Nanobody design review: an actinomycete DNA alkylation repair protein

The nanobody covers a patch of helices and connecting loops on a DNA alkylation repair protein from Actinomycetes, a surface that mixes hydrophobic side chains, exposed backbone and charged residues. All structures and outcomes here are computed predictions, and none is an experimental measurement.

Target sequence: MGGTEWTADRVLAELTPGMRMRDLFDTAKAATRIAPDELDRLFAEPSYEARLAAVCILDFQARHRLGDLALRETYLRHHDRIDNWGMVDRAAPRVIGATVIGGPYDVLHELAKSPDPYRRRTAMTAPLWFVKYGDDTDVRAGIMIAEVLHADPDPLVHKPVGIYLAHAGDRLPEPLTGFLDKHGTTMPRASYRIAVRKRRPTDSD

Starting nanobody: EVQLVESGGGLVQAGGSLRLSCVASGITLSRYVNAWYRQPPGNERDWVATIIRGNTFYADSVKGRFTVSRDNAKNTLYLQMNSLEPEDTATYYCWDNRNQIWGQGTLVTVSS

The two are predicted to dock like this:
Amino acid sequence: MGGTEWTADRVLAELTPGMRMRDLFDTAKAATRIAPDELDRLFAEPSYEARLAAVCILDFQARHRLGDLALRETYLRHHDRIDNWGMVDRAAPRVIGATVIGGPYDVLHELAKSPDPYRRRTAMTAPLWFVKYGDDTDVRAGIMIAEVLHADPDPLVHKPVGIYLAHAGDRLPEPLTGFLDKHGTTMPRASYRIAVRKRRPTDSD
Amino acid sequence: EVQLVESGGGLVQAGGSLRLSCVASGITLSRYVNAWYRQPPGNERDWVATIIRGNTFYADSVKGRFTVSRDNAKNTLYLQMNSLEPEDTATYYCWDNRNQIWGQGTLVTVSS
Repeated sequence: MGGTEWTADRVLAELTPGMRMRDLFDTAKAATRIAPDELDRLFAEPSYEARLAAVCILDFQARHRLGDLALRETYLRHHDRIDNWGMVDRAAPRVIGATVIGGPYDVLHELAKSPDPYRRRTAMTAPLWFVKYGDDTDVRAGIMIAEVLHADPDPLVHKPVGIYLAHAGDRLPEPLTGFLDKHGTTMPRASYRIAVRKRRPTDSD
Repeated sequence: EVQLVESGGGLVQAGGSLRLSCVASGITLSRYVNAWYRQPPGNERDWVATIIRGNTFYADSVKGRFTVSRDNAKNTLYLQMNSLEPEDTATYYCWDNRNQIWGQGTLVTVSS
């Protein structure tokens, strides 16, 4: 097996229904040199494990190719197959977020307008990259995405909105306060509770 | 025209140090993701280090020995390589995210 390149078939041979997630991650990490066409084949597979492995391979590739637009294009091209919240949460910060840090942010707004709640989840999850590695302009851009999504009807979007706002508020307390003053009554309860859970008791300002 | 030009490669004994430079023209490095890669003889191109605004990331094999940095005034990306080992022998390339371009490469040879 030494000189043999990773193929979709080789990845599939390593996957079994109900396998431990650690073993799936180990397989995906080992397969990071898989050719793009073979990765496309994994995304086309019907099984959850194959599609999760494809997403994990992409995320592992992104760790060594931060900001690479080819990886973003692969994610976006296959987004109809990225249809579980865990798949989105695994890859969106590195695969998407690292490509939009510093602007422009148009791809996030396009995702936020999608009728697909998994794409809207990607729009809100990707900006978590900004909280760690971005400047204040980037973090404010993510707050603008939260503004678009703050009353989203789908529960898949509620938690990511709350999570982003909680982290953004640690960086930018006054923008968060203004956001909650403006939108707090229209936010789903789950989003609101998560967004405020990190706030410190302070003055009324 | 957008261009990346690496320099600073050469022959060095194991344990030695080299500083690679990548000068950019036609773009401003300070706003974009930039990286160093290397291609050992007969092998595929491997990632070495990345800088994003002011954050740095390193491959495990070079962590603690190599340092990536950027001088915005000179529009130049650097790779300081210390404690060089024979397995660090490779052609080193810089890469720019925005333009999706590579430099021409600079050869580093580390002798035992």

Numbering runs sequentially along each chain, without an antibody scheme. At the start, the binder's CDR2 residues Ile52, Arg53, Asn55 and Phe57 cover target Leu66, Ile101, Trp129, Tyr133 and Asp135. In CDR3, Trp95, Asn97 and Gln100 lie along target Gly67 to Leu69. Framework Glu44 and Asp46 form salt bridges with target Arg33, and framework Trp47 rests on target His64. Each design is compared with the best so far, called the reference.

Think of V33I/I52M/N97Q as a predicted upgrade to binding. Binder Ile33 sits against target Leu66 and Ile101, where valine only grazed the surface. Binder Met52 keeps target Trp129 but exchanges Leu66 and Ile101 for Tyr133. Binder Gln97 stays against target Gly67, whose backbone hydrogen bond passes to binder Gln100. Fuller hydrophobic packing may help, though no replacement is isolated. This design becomes the reference.

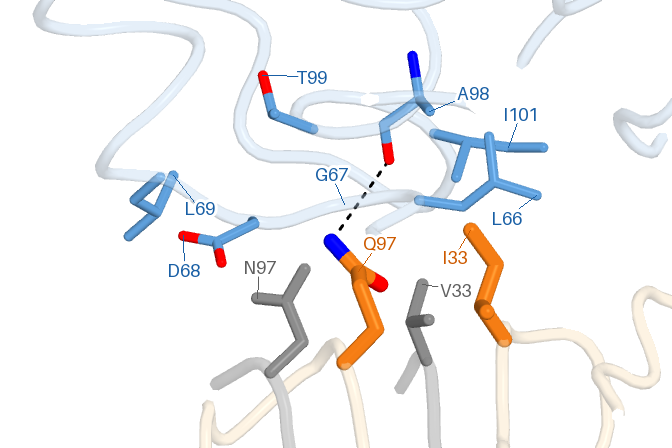
N97Q and V33I near target Leu66, Gly67 and Ile101, with old side chains gray, new ones orange and target residues blue. Throughout, dashed lines are the polar contacts of just the one model drawn; the text counts only contacts that most of the models share.

Following R31L/F57Y/R98S, predicted affinity falls sharply. In the reference, binder Arg31 pairs with target Asp135, binder Phe57 lies on target Tyr133, and binder Arg98 hydrogen-bonds to the backbone of target Gly103. The variant cannot be placed reliably, so losing the arginine contacts is only a possible cause.

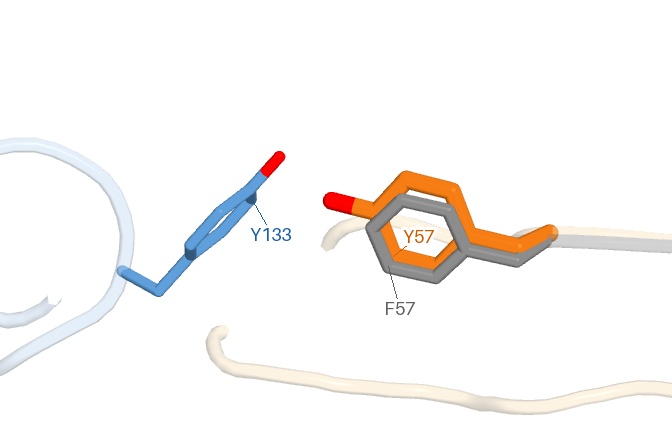
F57Y beside target Tyr133, with the variant laid onto the earlier design's pose.

Our model suggests that N34T/R53N enhances recognition of the target. Binder position 53 trades its salt bridge with target Asp135 for hydrogen bonds to the backbone of Tyr133 and Gly134, a job that plausibly suits a short amide. Binder Asn55 and Gln97 gain backbone bonds too, while Gln100 loses its own. Binder position 34 makes no steady contact before or after, but could act indirectly. Both replacements enter the reference.

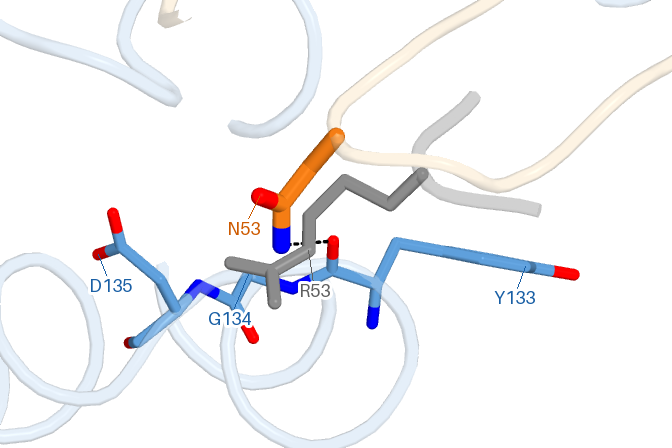
R53N beside target Tyr133, Gly134 and Asp135.

What R31G/I33V does to predicted binding is essentially nothing. Glycine gives up binder Arg31's salt bridges to target Asp135 and Asp138 and its hold on Gly102, while valine only brushes target Ile101. New contacts, binder Tyr32 on target Gly102 and binder Met52 on target Leu66, may compensate. Arg31 thus looks dispensable here despite its rich interactions. The reference stays.

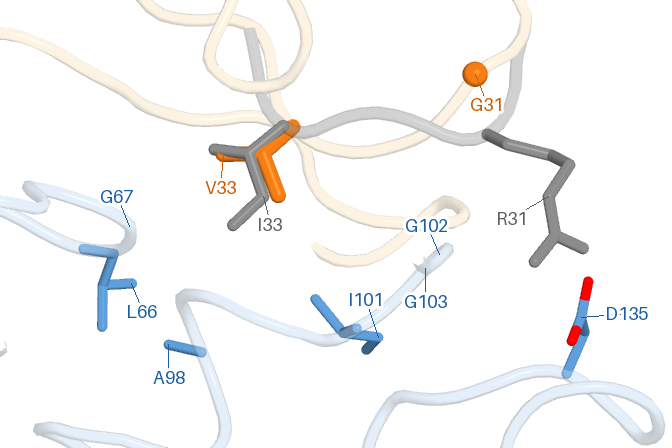
R31G and I33V near target Leu66, Ile101, Gly102 and Asp135.

If the binder undergoes I33L/Q100R, its complex is expected to form far less readily. The reference sets binder Ile33 on target Ile101 and binder Gln100 on target Leu69, but the variant has no dependable pose. Altered branching or a charge beside a leucine could each be responsible.

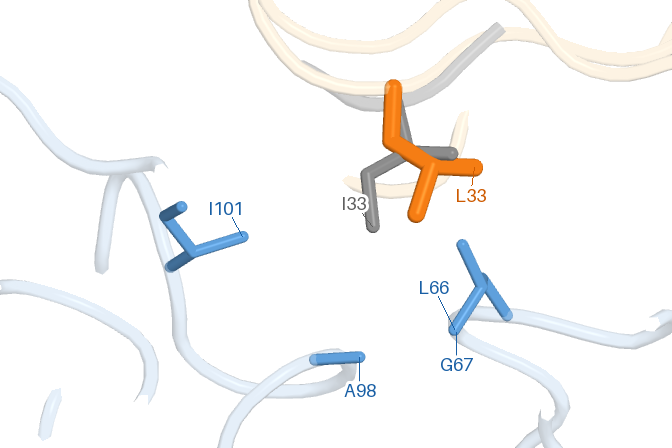
I33L among target Leu66, Gly67, Ala98 and Ile101.

With Y32N/N55R/F57A, affinity is predicted to drop steeply. Binder Asn55 and Phe57 both engage target Tyr133 in the reference, whereas binder Tyr32 is peripheral. No trustworthy complex emerges, perhaps because the hold on that target tyrosine is disturbed from both positions at once.

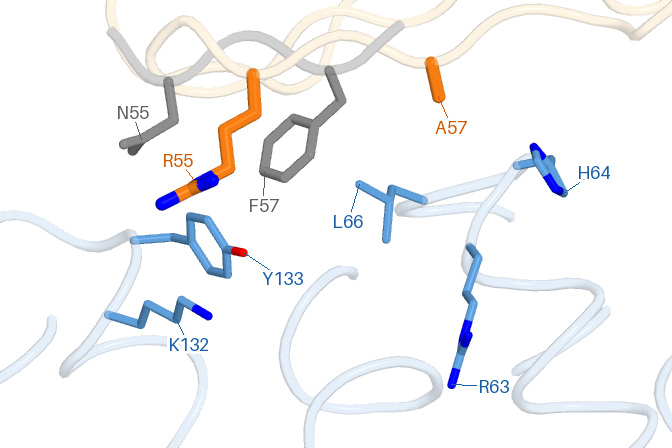
N55R and F57A near target Leu66, Lys132 and Tyr133.

Think of M52I as neutral for modelled binding. Isoleucine keeps target Trp129 but lacks methionine's contacts with Ile101 and Tyr133, and binder Asn55 and Gln97 lose their backbone hydrogen bonds. Binder Ile33 picks up target Leu66 and Ala98, which may balance these losses. The reference keeps methionine.

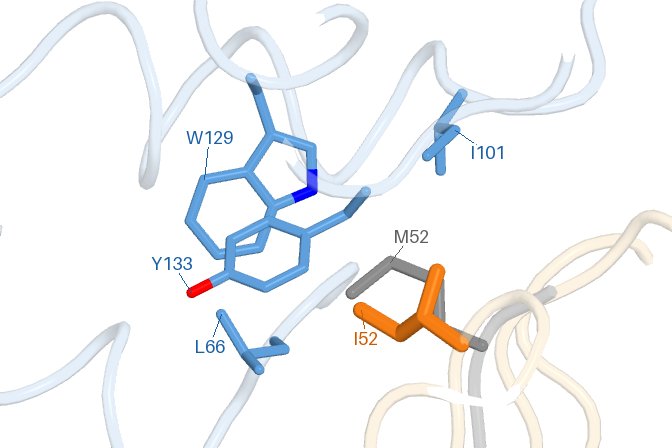
M52I among target Leu66, Ile101, Trp129 and Tyr133.

Computed affinity following I33Y/N53A/Q97L decreases greatly. Alanine and leucine lack the amides with which binder Asn53 and Gln97 can bond to the target backbone, and tyrosine may be too bulky beside target Ile101. Without a credible pose, these explanations remain guesses.

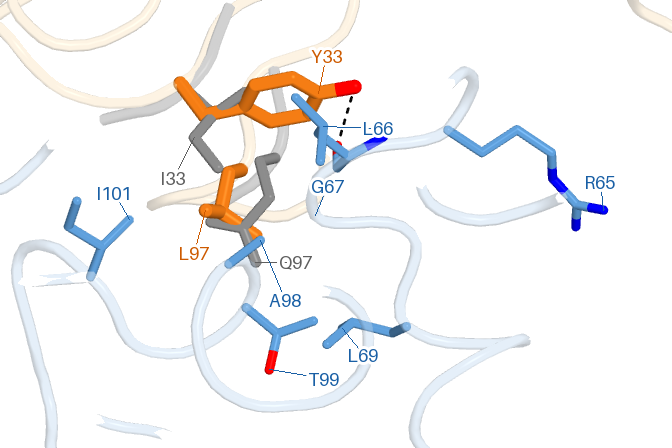
I33Y and Q97L near target Leu66, Gly67, Ala98 and Ile101.

Our model suggests that M52D/F57L severely hinders recognition. Binder Met52 and Phe57 together cover target Leu66, Ile101, Trp129 and Tyr133 in the reference, and the variant's placement is uncertain. Burying a carboxylate among these side chains is probably costly, although losing the aromatic ring may matter too.

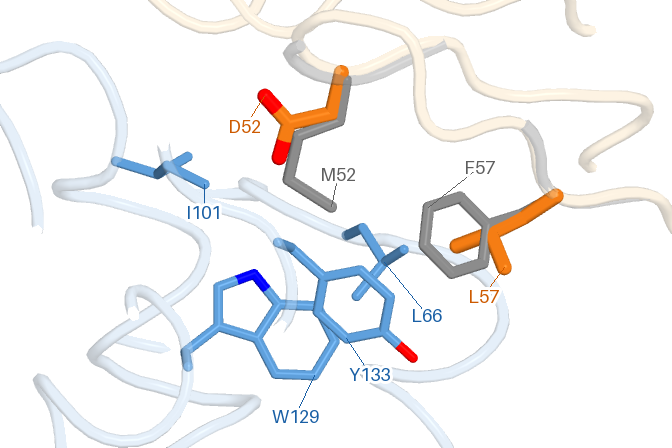
M52D and F57L laid onto the earlier design's pose, near target Leu66, Ile101, Trp129 and Tyr133.

What N55K does to predicted binding is reduce it. Lysine still lies against target Tyr133, but the hydrogen bond moves from that residue's backbone to that of Lys132. Since M52I loses the original bond without penalty, the cost may instead come from a longer, positive side chain near a target lysine.

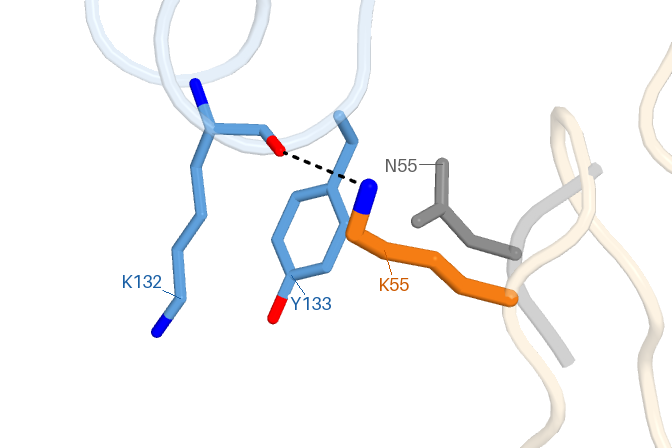
N55K beside target Lys132 and Tyr133.

If the binder undergoes Y32D, the complex is predicted to form less readily. Tyrosine only skims target Gly102 and Gly103, and aspartate makes no lasting contact. The contacts do not explain this loss.

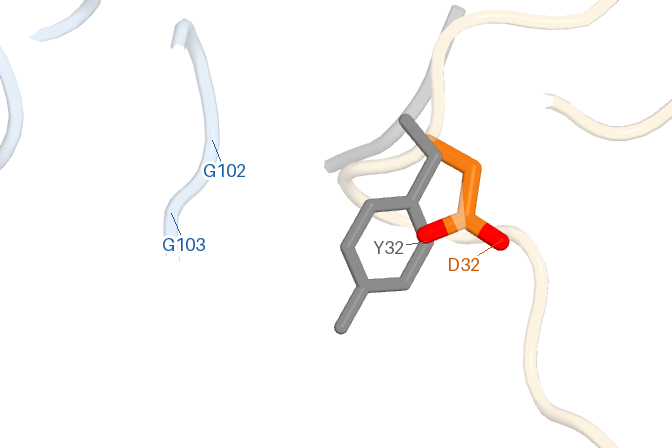
Y32D beside target Gly102 and Gly103.

In the event of F57T, affinity is expected to decrease. Threonine loses the ring's packing against target Leu66 and Tyr133, and nearby binder Asn55 loses its hydrogen bond. This isolated replacement suggests that a small polar side chain cannot span the patch.

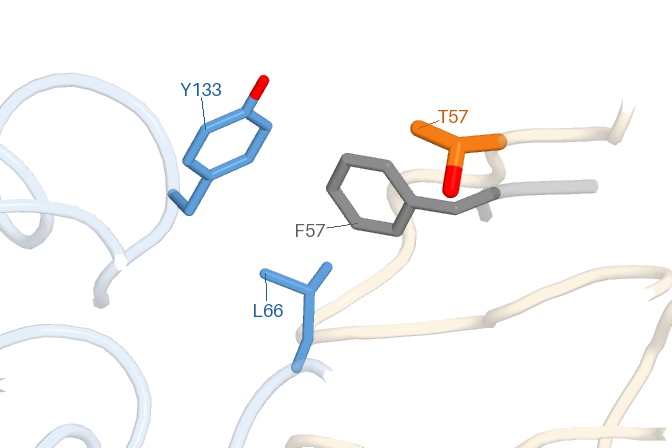
F57T beside target Leu66 and Tyr133.

Think of I33N/F57R as a large predicted downgrade to binding. Hydrophobic side chains that meet target Ile101, Leu66 and Tyr133 give way to an amide and a charge. The model finds no convincing arrangement, consistent with a patch that prefers nonpolar partners.

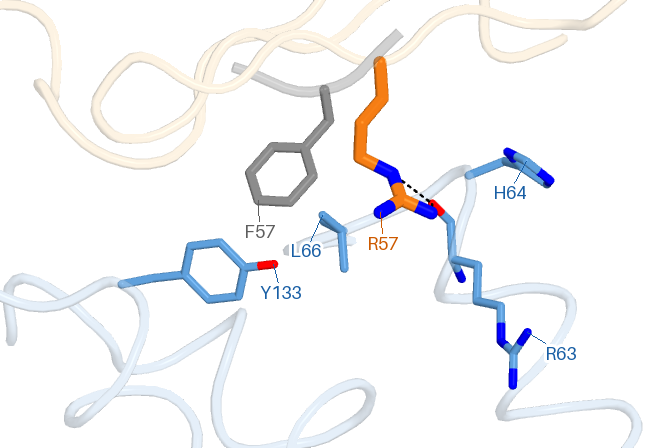
F57R near target Arg63, His64, Leu66 and Tyr133.

Following I33E/W95L/R98K, modelled affinity decreases. Binder position 33 leaves target Ile101 for Gly67, and binder Leu95 loses tryptophan's light touch on the target. Binder Lys98 hydrogen-bonds to the backbone of target Thr99, Ile101 and Gly103, where arginine made little contact. Those bonds apparently fail to offset the other changes.

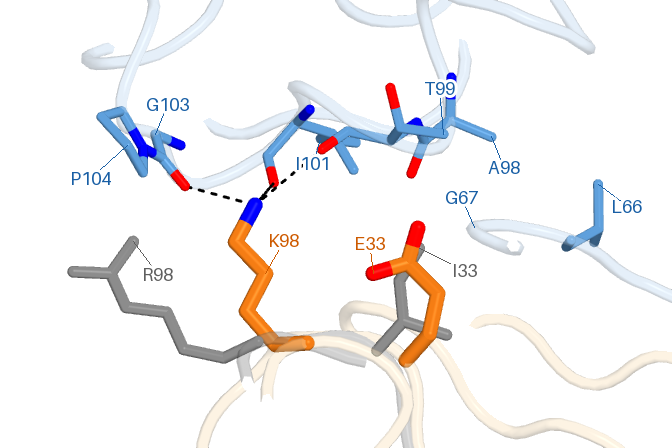
R98K and I33E near target Gly67, Thr99, Ile101 and Gly103.

Our model suggests that R31K/Y32K/F57W hinders recognition. Binder Lys31 retains only a faint contact with target Asp135, while binder Lys32 settles on target Gly102 and binder Trp57 keeps phenylalanine's partners. The lost arginine network is the most visible change, but the neutral R31G/I33V design cautions against blaming it alone.

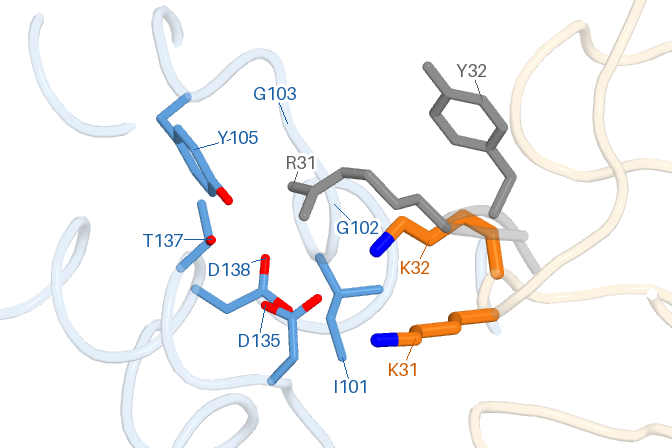
R31K and Y32K near target Gly102, Tyr105, Asp135 and Asp138.

What R31K/G54D/N55P does to computed binding is reduce it greatly. Binder Lys31 again lacks the salt bridges, and binder Asp54 finds no steady partner. Binder Pro55 still touches target Tyr133, but neither it nor binder Asn53 bonds to that residue's backbone. Removing a glycine and adding a proline may distort the CDR2 turn.

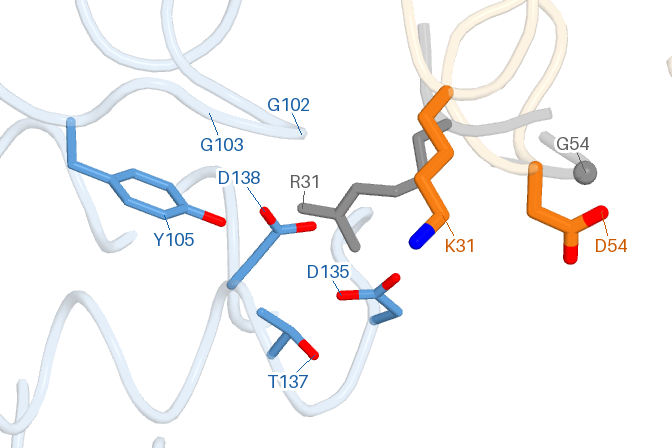
R31K and G54D, with target Gly102, Tyr105, Asp135 and Asp138.

If the binder undergoes M52F, its complex is predicted to form far more readily. Phenylalanine meets the same target residues as methionine: Ile101, Trp129 and Tyr133. A rigid ring plausibly fits this partly aromatic pocket more closely. Binder Ile33 gains packing on target Leu66 and Ala98, and binder Tyr32 on target Gly102, while binder Gln97 leaves target Gly67. The replacement is kept.

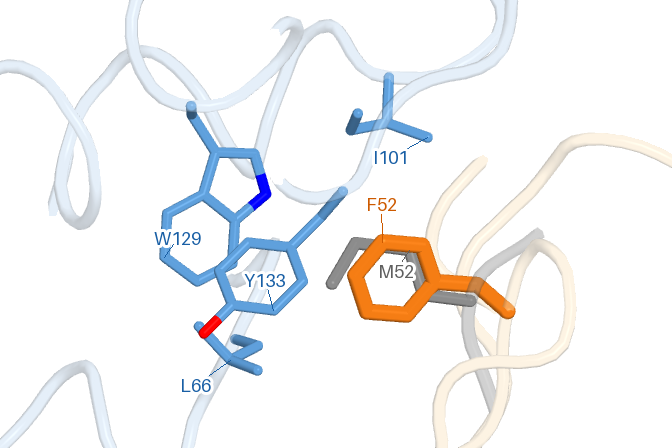
M52F among target Leu66, Ile101, Trp129 and Tyr133.

The best design overall carries V33I/N34T/I52F/R53N/N97Q. It is predicted to bind far better than the start, and its interface is modelled with confidence.

Final sequence: EVQLVESGGGLVQAGGSLRLSCVASGITLSRYITAWYRQPPGNERDWVATIFNGNTFYADSVKGRFTVSRDNAKNTLYLQMNSLEPEDTATYYCWDQRNQIWGQGTLVTVSS

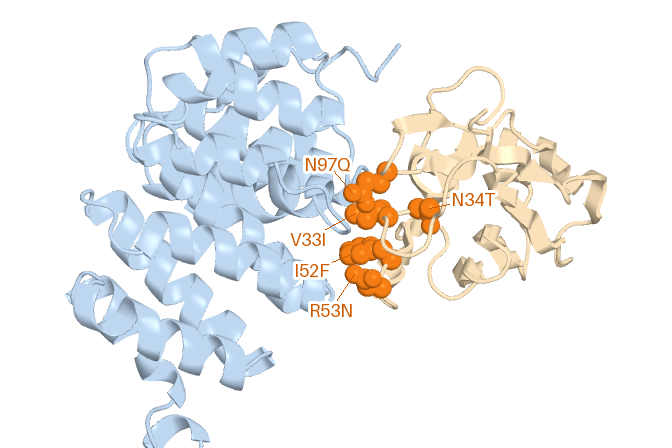
The whole final complex, with the target pale blue, the binder pale orange and side chains that differ from the start as orange spheres.

The predictions favor a binder that covers target Leu66, Ala98, Ile101, Trp129 and Tyr133 with well-fitted hydrophobic side chains. The clearest evidence is for phenylalanine at binder position 52, over methionine or isoleucine, and at 57, over threonine. Position 33 suits isoleucine, with valine tolerated in one combination. Beside this core, the predictions favor asparagine at binder positions 53 and 55, bonded to the backbone of target Tyr133, although only 55 is tested alone.

At the rim, binder Arg31 pairs with target Asp135 and Asp138 but appears replaceable, and binder position 32 prefers tyrosine to aspartate. Binder Gln97 bonds to the backbone of target Thr99 and Ile101, and binder Trp95 and Gln100 cover target Gly67 to Leu69. The framework contacts with target Arg33 and His64 persist, their importance untested. The predictions argue against charged or small polar residues at binder positions 33, 52 and 57, against lysine at 55 and, more tentatively, against stiffening the CDR2 turn.